The target, a thioredoxin from Candidatus Woesearchaeota, had the sequence: MITYLTKENFVSEVNKSDIPVLIDFWASWCMPCLMMAPVFEDVAKEYDGRLKFVKLSTEEMPEMASAYGVQSIPSLVLVHKNREIERLVGYMPKPVFKASIEQLIKKHPEIFKK

The starting binder, an antibody Fv, had the sequence: VH: QVQLQESGAELVRPGASVKLSCKASGYISTVNWINWVKQRPGQGLEWIGNIQSLSGKTNYNQKFKDKATLTVDKSSNTAYIQLSSPTSEDSAVYYCTRQVTYRVYWGQGTTLTVSA VL: DIQLTQSPALMSASPGEKVTMTCSASSSILGVYWYQQKPRSSPKPWIYLTNNLASGVPARFSGSGSGTSYSLTISSMEAEDAATYYCQQSNGNLITFGGGTKLELK

The site combined a helical surface (Met31, Pro32, Leu34, Met35, Ala37, Pro38 and Glu41), strand residues (Trp26, Lys55 and Ser57) and loop residues (Tyr4, Ser28, Trp29, Glu59 and Glu60). Numbering here is sequential along each chain. Binder residues are marked VH or VL, and unmarked residues belong to the target. All structures and changes in binding came from computation rather than experiment.

Changing VH tyrosine 102 to valine in the starting design shifted predicted binding very unfavorably. The tyrosine, in CDR-H3, had rested against Ala37, Pro38 and Glu41 and hydrogen-bonded to Glu41, whereas the mutant could not be placed reliably on the target. Valine lacks both the broad ring and the hydroxyl, and probably could not span this part of the helix.

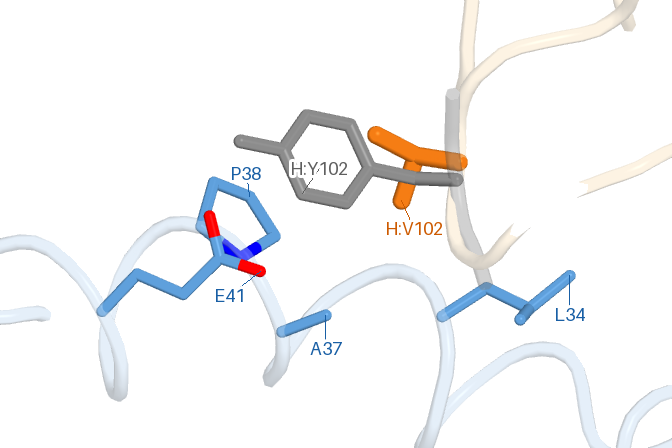
VH tyrosine 102 to valine near Leu34, Ala37, Pro38 and Glu41, with the old side chain gray, the new one orange and target residues blue. In every panel, a dashed line is a polar contact in that particular model; some don't hold up in repeat predictions, and the text doesn't count them.

The VH serine 29 to proline form was predicted to grip the target far more tightly. Both residues lay against Tyr4, and the neighboring VH Thr30 gained a contact with Glu60. Proline may have stiffened CDR-H1 while offering the aromatic ring a more nonpolar surface. The substitution was carried forward.

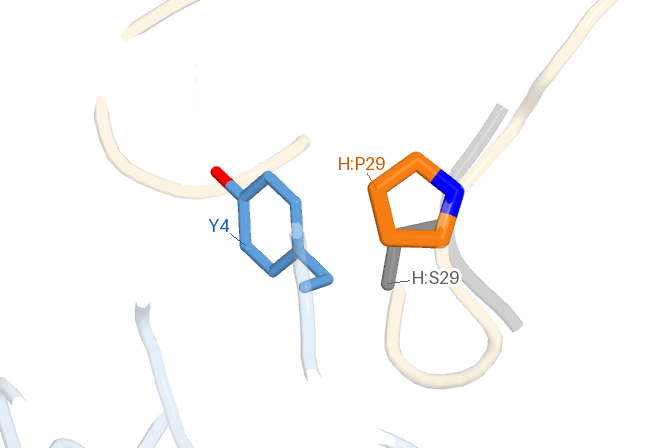
VH serine 29 to proline beside Tyr4.

With VL leucine 49 changed to asparagine, modelled engagement was far worse than in the best design so far. This CDR-L2 leucine had only grazed Met31, Leu34, Met35 and Pro38, yet its replacement left no dependable model of the complex. A polar amide was presumably ill suited to a patch with no side chains to satisfy its hydrogen bonds.

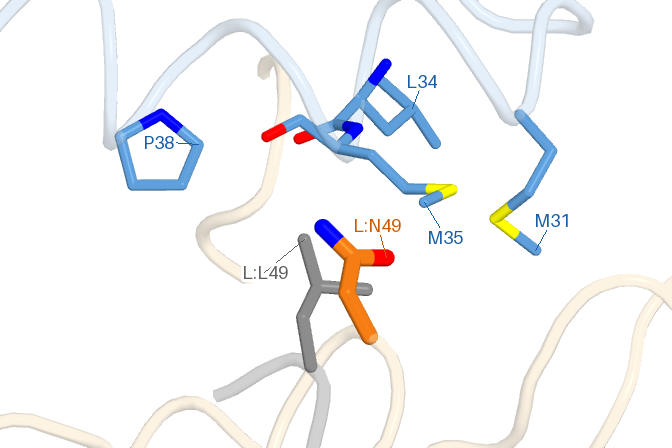
VL leucine 49 to asparagine near Met31, Leu34, Met35 and Pro38.

Substituting VH threonine 101 to glutamine made the Fv a poorer predicted binder. The threonine, in CDR-H3, had sat against Tyr4 and Trp26. Glutamine hydrogen-bonded to Tyr4 and Lys55 and lay against Trp26 and Lys55. These new bonds did not explain the decline, although burying and ordering a longer polar side chain may have cost more than they returned.

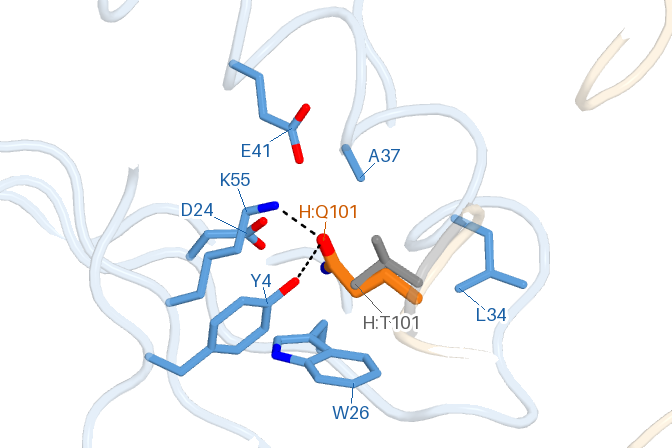
VH threonine 101 to glutamine among Tyr4, Trp26 and Lys55.

The mutant carrying VH glutamine 52 to asparagine was expected to underperform the best design so far. The glutamine, in CDR-H2, had hydrogen-bonded to Glu59, which asparagine only brushed. The amide was the same, but one methylene less apparently left it short of its partner.

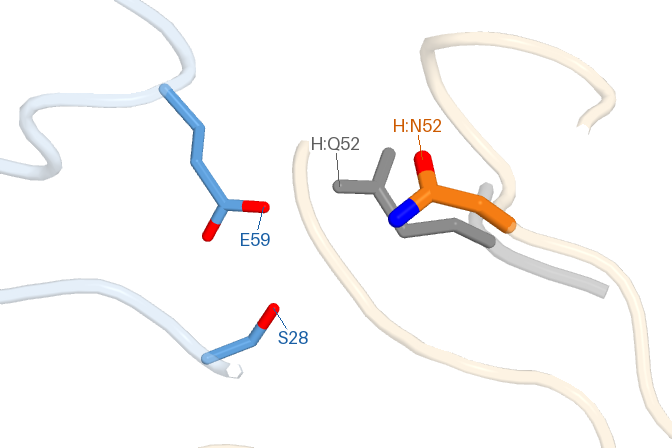
VH glutamine 52 to asparagine near Ser28 and Glu59.

Changing VH threonine 101 to aspartate shifted predicted binding favorably. Aspartate kept the threonine's contacts with Tyr4 and Trp26, and added a hydrogen bond to Tyr4 and a salt bridge with Lys55. Elsewhere, VL Leu30 gained contact with Pro32, while VL Asn93 met Trp29 and hydrogen-bonded to the Ser28 backbone. Pairing a compact carboxylate with the lysine seemingly outweighed the like charge of nearby Glu41. This substitution joined VH Pro29 in the best design so far.

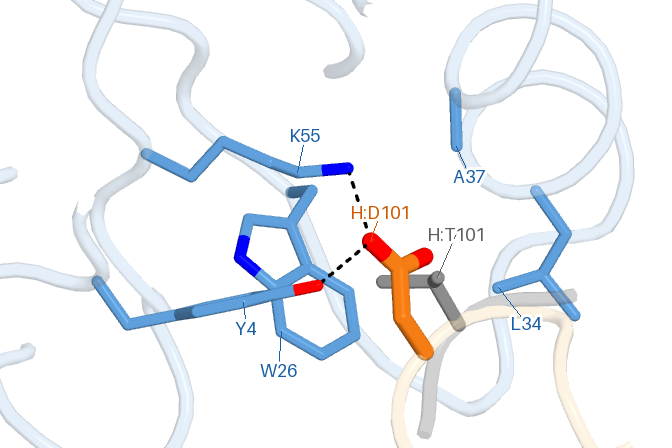
VH threonine 101 to aspartate among Tyr4, Trp26 and Lys55.

The VL asparagine 52 to phenylalanine form had a weaker predicted grip. Both side chains touched Pro38 from CDR-L2, and VL Leu49 now did too, but VL Asn93 lost its bond to the Ser28 backbone. The larger ring found no new partner and may have nudged VL away from its earlier fit.

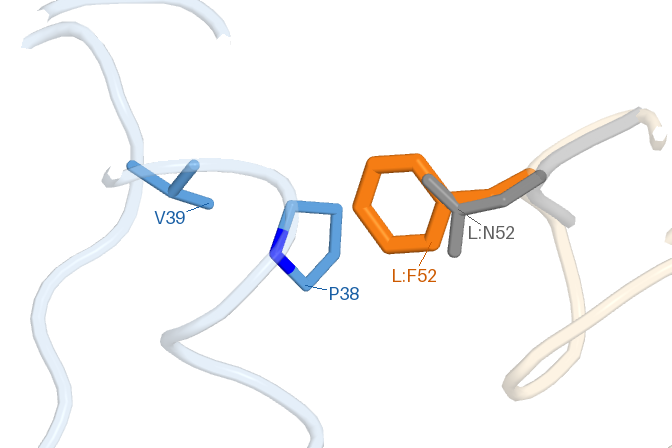
VL asparagine 52 to phenylalanine near Pro38 and Val39.

With VH aspartate 101 changed to isoleucine, the target was engaged less well in the prediction. Isoleucine lay against Tyr4, Trp26 and Lys55 but could form neither the hydrogen bond nor the salt bridge. VL Leu49 gained contact with Pro38, while VH Val31 left Glu60 and VL Asn93 lost its bond to Ser28. Nonpolar contact appeared to be an inadequate replacement for the charge pair.

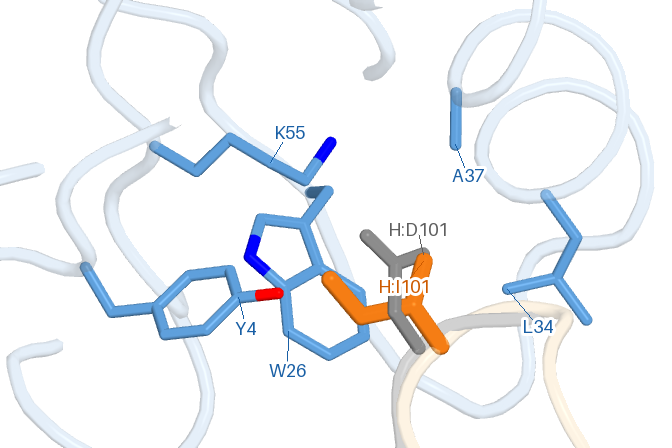
VH aspartate 101 to isoleucine among Tyr4, Trp26 and Lys55.

Substituting VH aspartate 101 to lysine gave a far poorer predicted binder. The links to Tyr4 and Lys55 disappeared, leaving contact with Trp26 and a backbone hydrogen bond to Ser28, and the Fv shifted on the target. VH Pro29 moved from Tyr4 to Glu59, and VH Tyr27 took over at Glu60 from VH Thr30 and VH Val31. Repulsion between the long, positive side chain and Lys55 was a plausible cause.

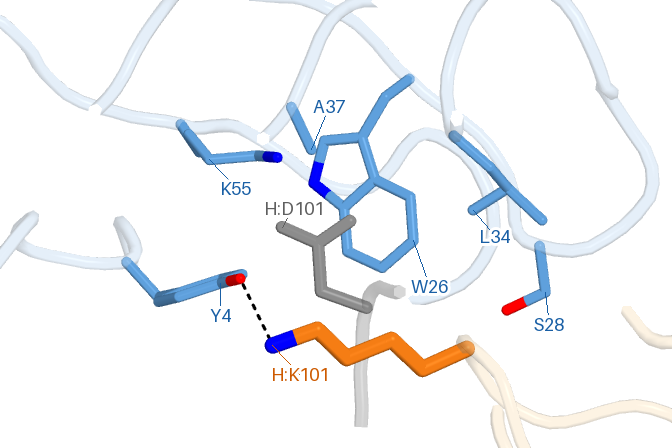
VH aspartate 101 to lysine near Tyr4, Trp26, Ser28 and Lys55.

The mutant carrying VL leucine 30 to aspartate was expected to track the best design so far closely. The leucine, in CDR-L1, had touched Met31 and Pro32, and aspartate retained only Met31. Tolerance of a charge here suggested a partly exposed position whose contact with Pro32 mattered little. The leucine was kept.

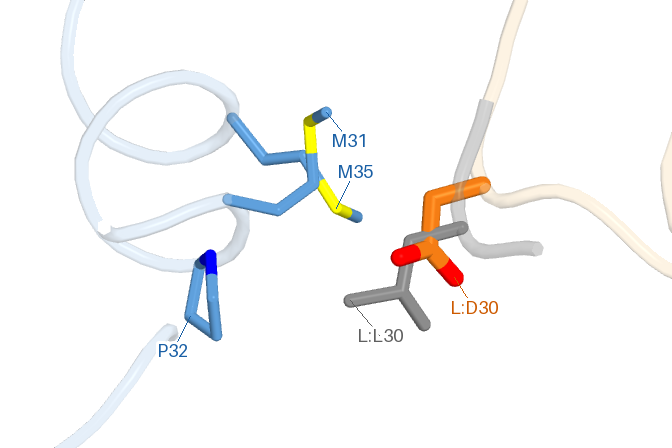
VL leucine 30 to aspartate near Met31, Pro32 and Met35.

Changing VH tyrosine 102 to lysine moved predicted binding sharply in the unfavorable direction. The tyrosine had covered Leu34, Ala37, Pro38 and Glu41 and hydrogen-bonded to Glu41, and without it the binding arrangement was again uncertain. Lysine could in principle have paired with the glutamate, but like valine it lacked the flat ring and hydroxyl that seemed to suit this surface.

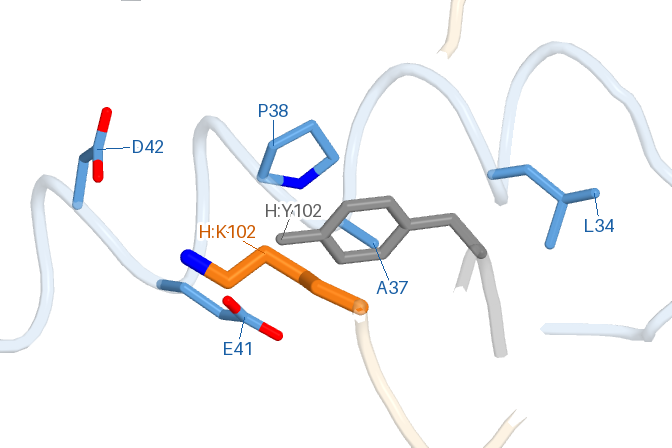
VH tyrosine 102 to lysine, laid onto the earlier design's pose, near Leu34, Ala37, Pro38 and Glu41.

The VH arginine 103 to leucine form was computed to hold the target far less tightly. The arginine, in CDR-H3, had formed a salt bridge with Glu41, and no trustworthy placement emerged for the mutant. Leucine could not compensate the glutamate's charge, which suggested that this ion pair helped anchor the loop on the helix.

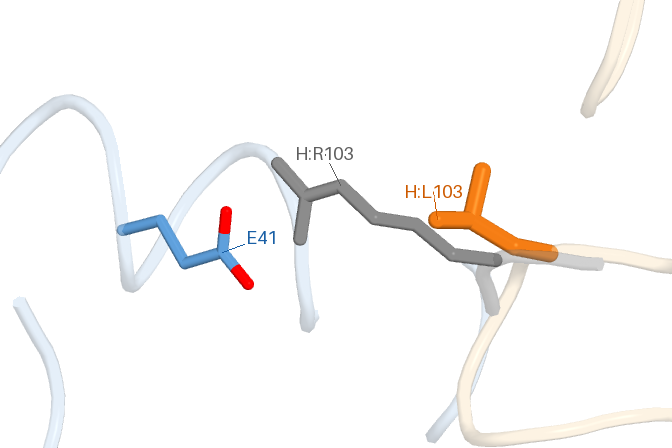
VH arginine 103 to leucine beside Glu41.

With VH aspartate 101 changed to leucine, predicted engagement fell below that of the best design so far. Leucine touched Tyr4, Trp26, Leu34, Ala37 and Lys55, while VH Val31 reached Trp26 and VH Val100 reached Tyr4. However, the aspartate's hydrogen bond and salt bridge were gone, as were the contacts of VL Leu30 with Pro32 and of VL Asn93 with Ser28 and Trp29. As with isoleucine, hydrophobic bulk seemed to be worth less than a well-placed charge.

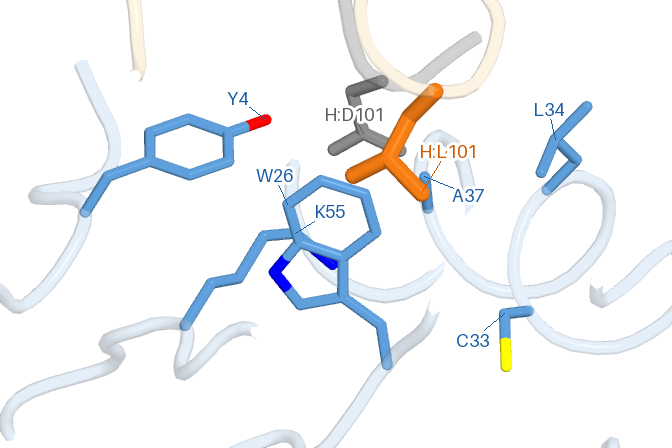
VH aspartate 101 to leucine among Tyr4, Trp26, Leu34, Ala37 and Lys55.

Substituting VL leucine 30 to phenylalanine gave a roughly equivalent predicted binder. The ring touched Met31 but not Pro32, and VL Asn93 lost its bond to the Ser28 backbone. That an aromatic residue fared much like aspartate again pointed to a permissive position, and the leucine stayed.

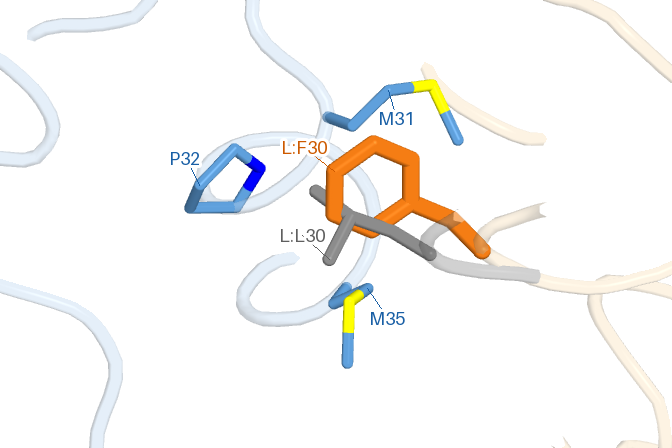
VL leucine 30 to phenylalanine near Met31, Pro32 and Met35.

The mutant carrying VL asparagine 93 to valine was predicted to fall short of the best design so far. Valine preserved this CDR-L3 residue's contact with Trp29, and VL Leu49 gained one with Pro38, but the hydrogen bond to the Ser28 backbone was lost. The missing amide probably mattered, although the preceding mutant had lost the same bond without an evident penalty.

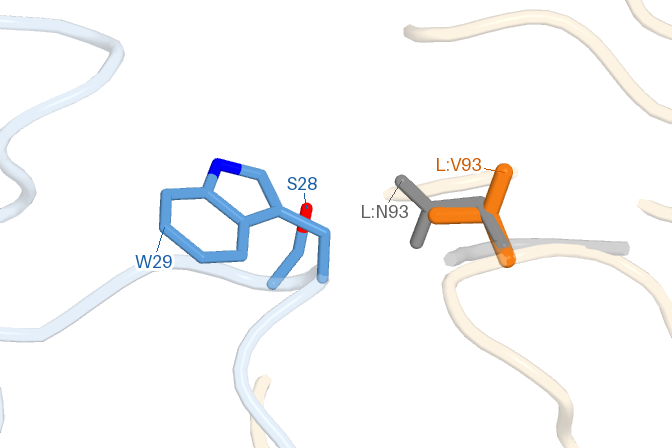
VL asparagine 93 to valine beside Ser28 and Trp29.

Changing VL leucine 30 to arginine shifted modelled binding unfavorably. Arginine touched Met31 and Pro32 just as leucine had, so the contacts did not account for the result. Since aspartate and phenylalanine had been tolerated, the cost may have lain in its positive charge or its long, flexible chain.

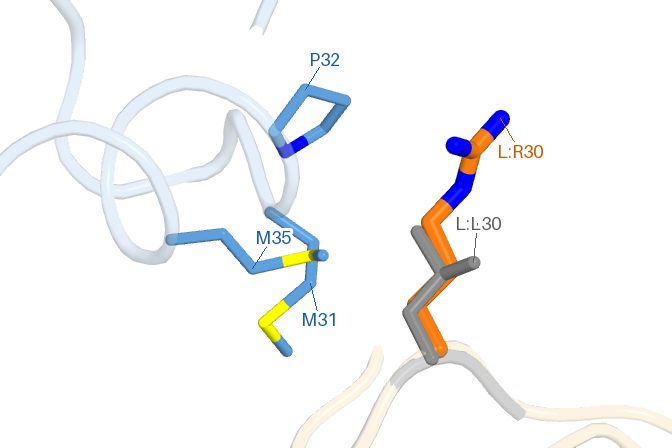
VL leucine 30 to arginine near Met31, Pro32 and Met35.

The VL leucine 49 to valine form was predicted to grip the target more tightly. Leucine had by this stage rested on Leu34 alone, whereas valine met both Leu34 and Met35. VH Thr30 exchanged its hydrogen bond to Glu60 for contacts with Tyr4 and Trp26, VH Val31 left Glu59, and VH Asp101 was no longer close to the like charge of Glu41. Unlike asparagine, valine kept the position nonpolar, and its smaller size may have let the Fv settle more comfortably. The substitution was carried forward.

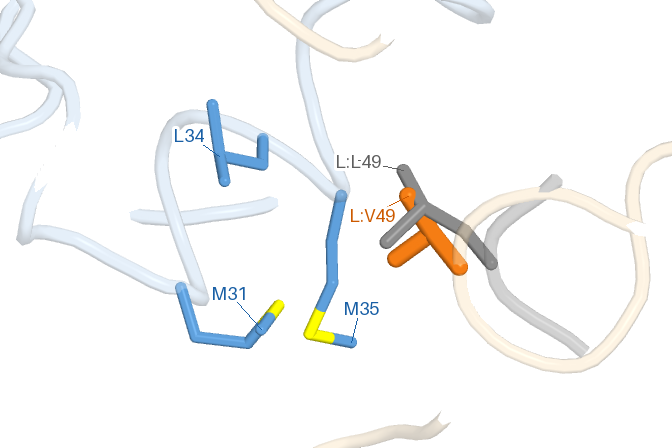
VL leucine 49 to valine near Met31, Leu34 and Met35.

With VH threonine 30 changed to asparagine, the target was predicted to be engaged about as well as before. The threonine, in CDR-H1, had lain against Tyr4 and Trp26. Asparagine instead touched and hydrogen-bonded to Glu60, and VH Val31 regained Glu59. The two arrangements appeared to be of similar value, and the threonine was retained.

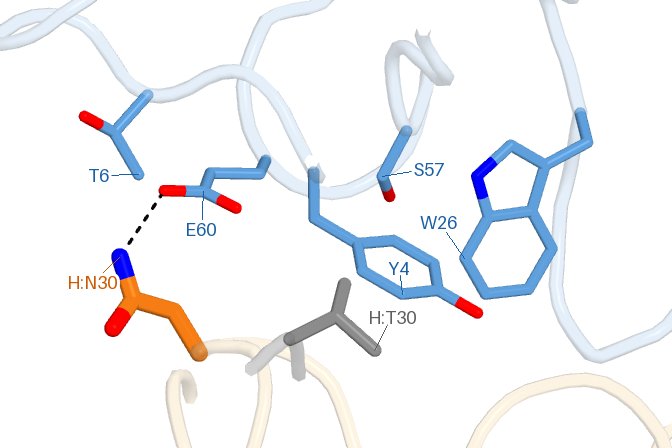
VH threonine 30 to asparagine near Tyr4, Trp26 and Glu60.

The best design overall combined VH serine 29 to proline, VH threonine 101 to aspartate and VL leucine 49 to valine. It was predicted to bind far better than the starting design, with a confidently modelled interface, and had the sequence: VH: QVQLQESGAELVRPGASVKLSCKASGYIPTVNWINWVKQRPGQGLEWIGNIQSLSGKTNYNQKFKDKATLTVDKSSNTAYIQLSSPTSEDSAVYYCTRQVDYRVYWGQGTTLTVSA VL: DIQLTQSPALMSASPGEKVTMTCSASSSILGVYWYQQKPRSSPKPWIYVTNNLASGVPARFSGSGSGTSYSLTISSMEAEDAATYYCQQSNGNLITFGGGTKLELK

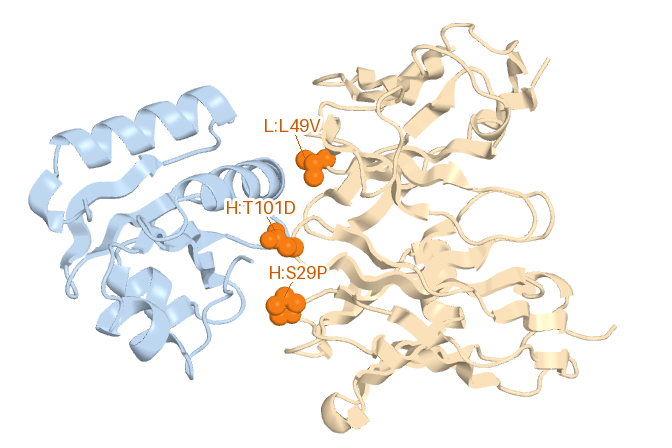
The final complex, with the target pale blue, the binder pale orange and the side chains that differ from the start as orange spheres.

Taken together, the predictions favored an interface centered on CDR-H3. They called for a short acidic residue at VH 101 to pair with Lys55 and hydrogen-bond to Tyr4, tyrosine at VH 102 to cover the helix from Leu34 to Glu41, and arginine at VH 103 to pair with Glu41. Around this core they favored proline at VH 29 against Tyr4 and a compact nonpolar residue at VL 49 against Leu34 and Met35. Amides were preferred at the polar contacts, with glutamine at VH 52 long enough to reach Glu59 and asparagine at VL 93 bonding to the Ser28 backbone. VH Trp33, bonded to Ser28, and VH Leu54, against Glu60, were never varied, while VH 30 and VL 30 allowed some latitude.

The predictions weighed most heavily against removing the VH 102 ring or the VH 103 charge, placing a positive charge at VH 101 near Lys55, and presenting a polar amide from VL 49 to the hydrophobic patch. Less severely, they disfavored glutamine or aliphatic bulk at VH 101, phenylalanine at VL 52 and arginine at VL 30, even where those side chains kept or extended contact with the target.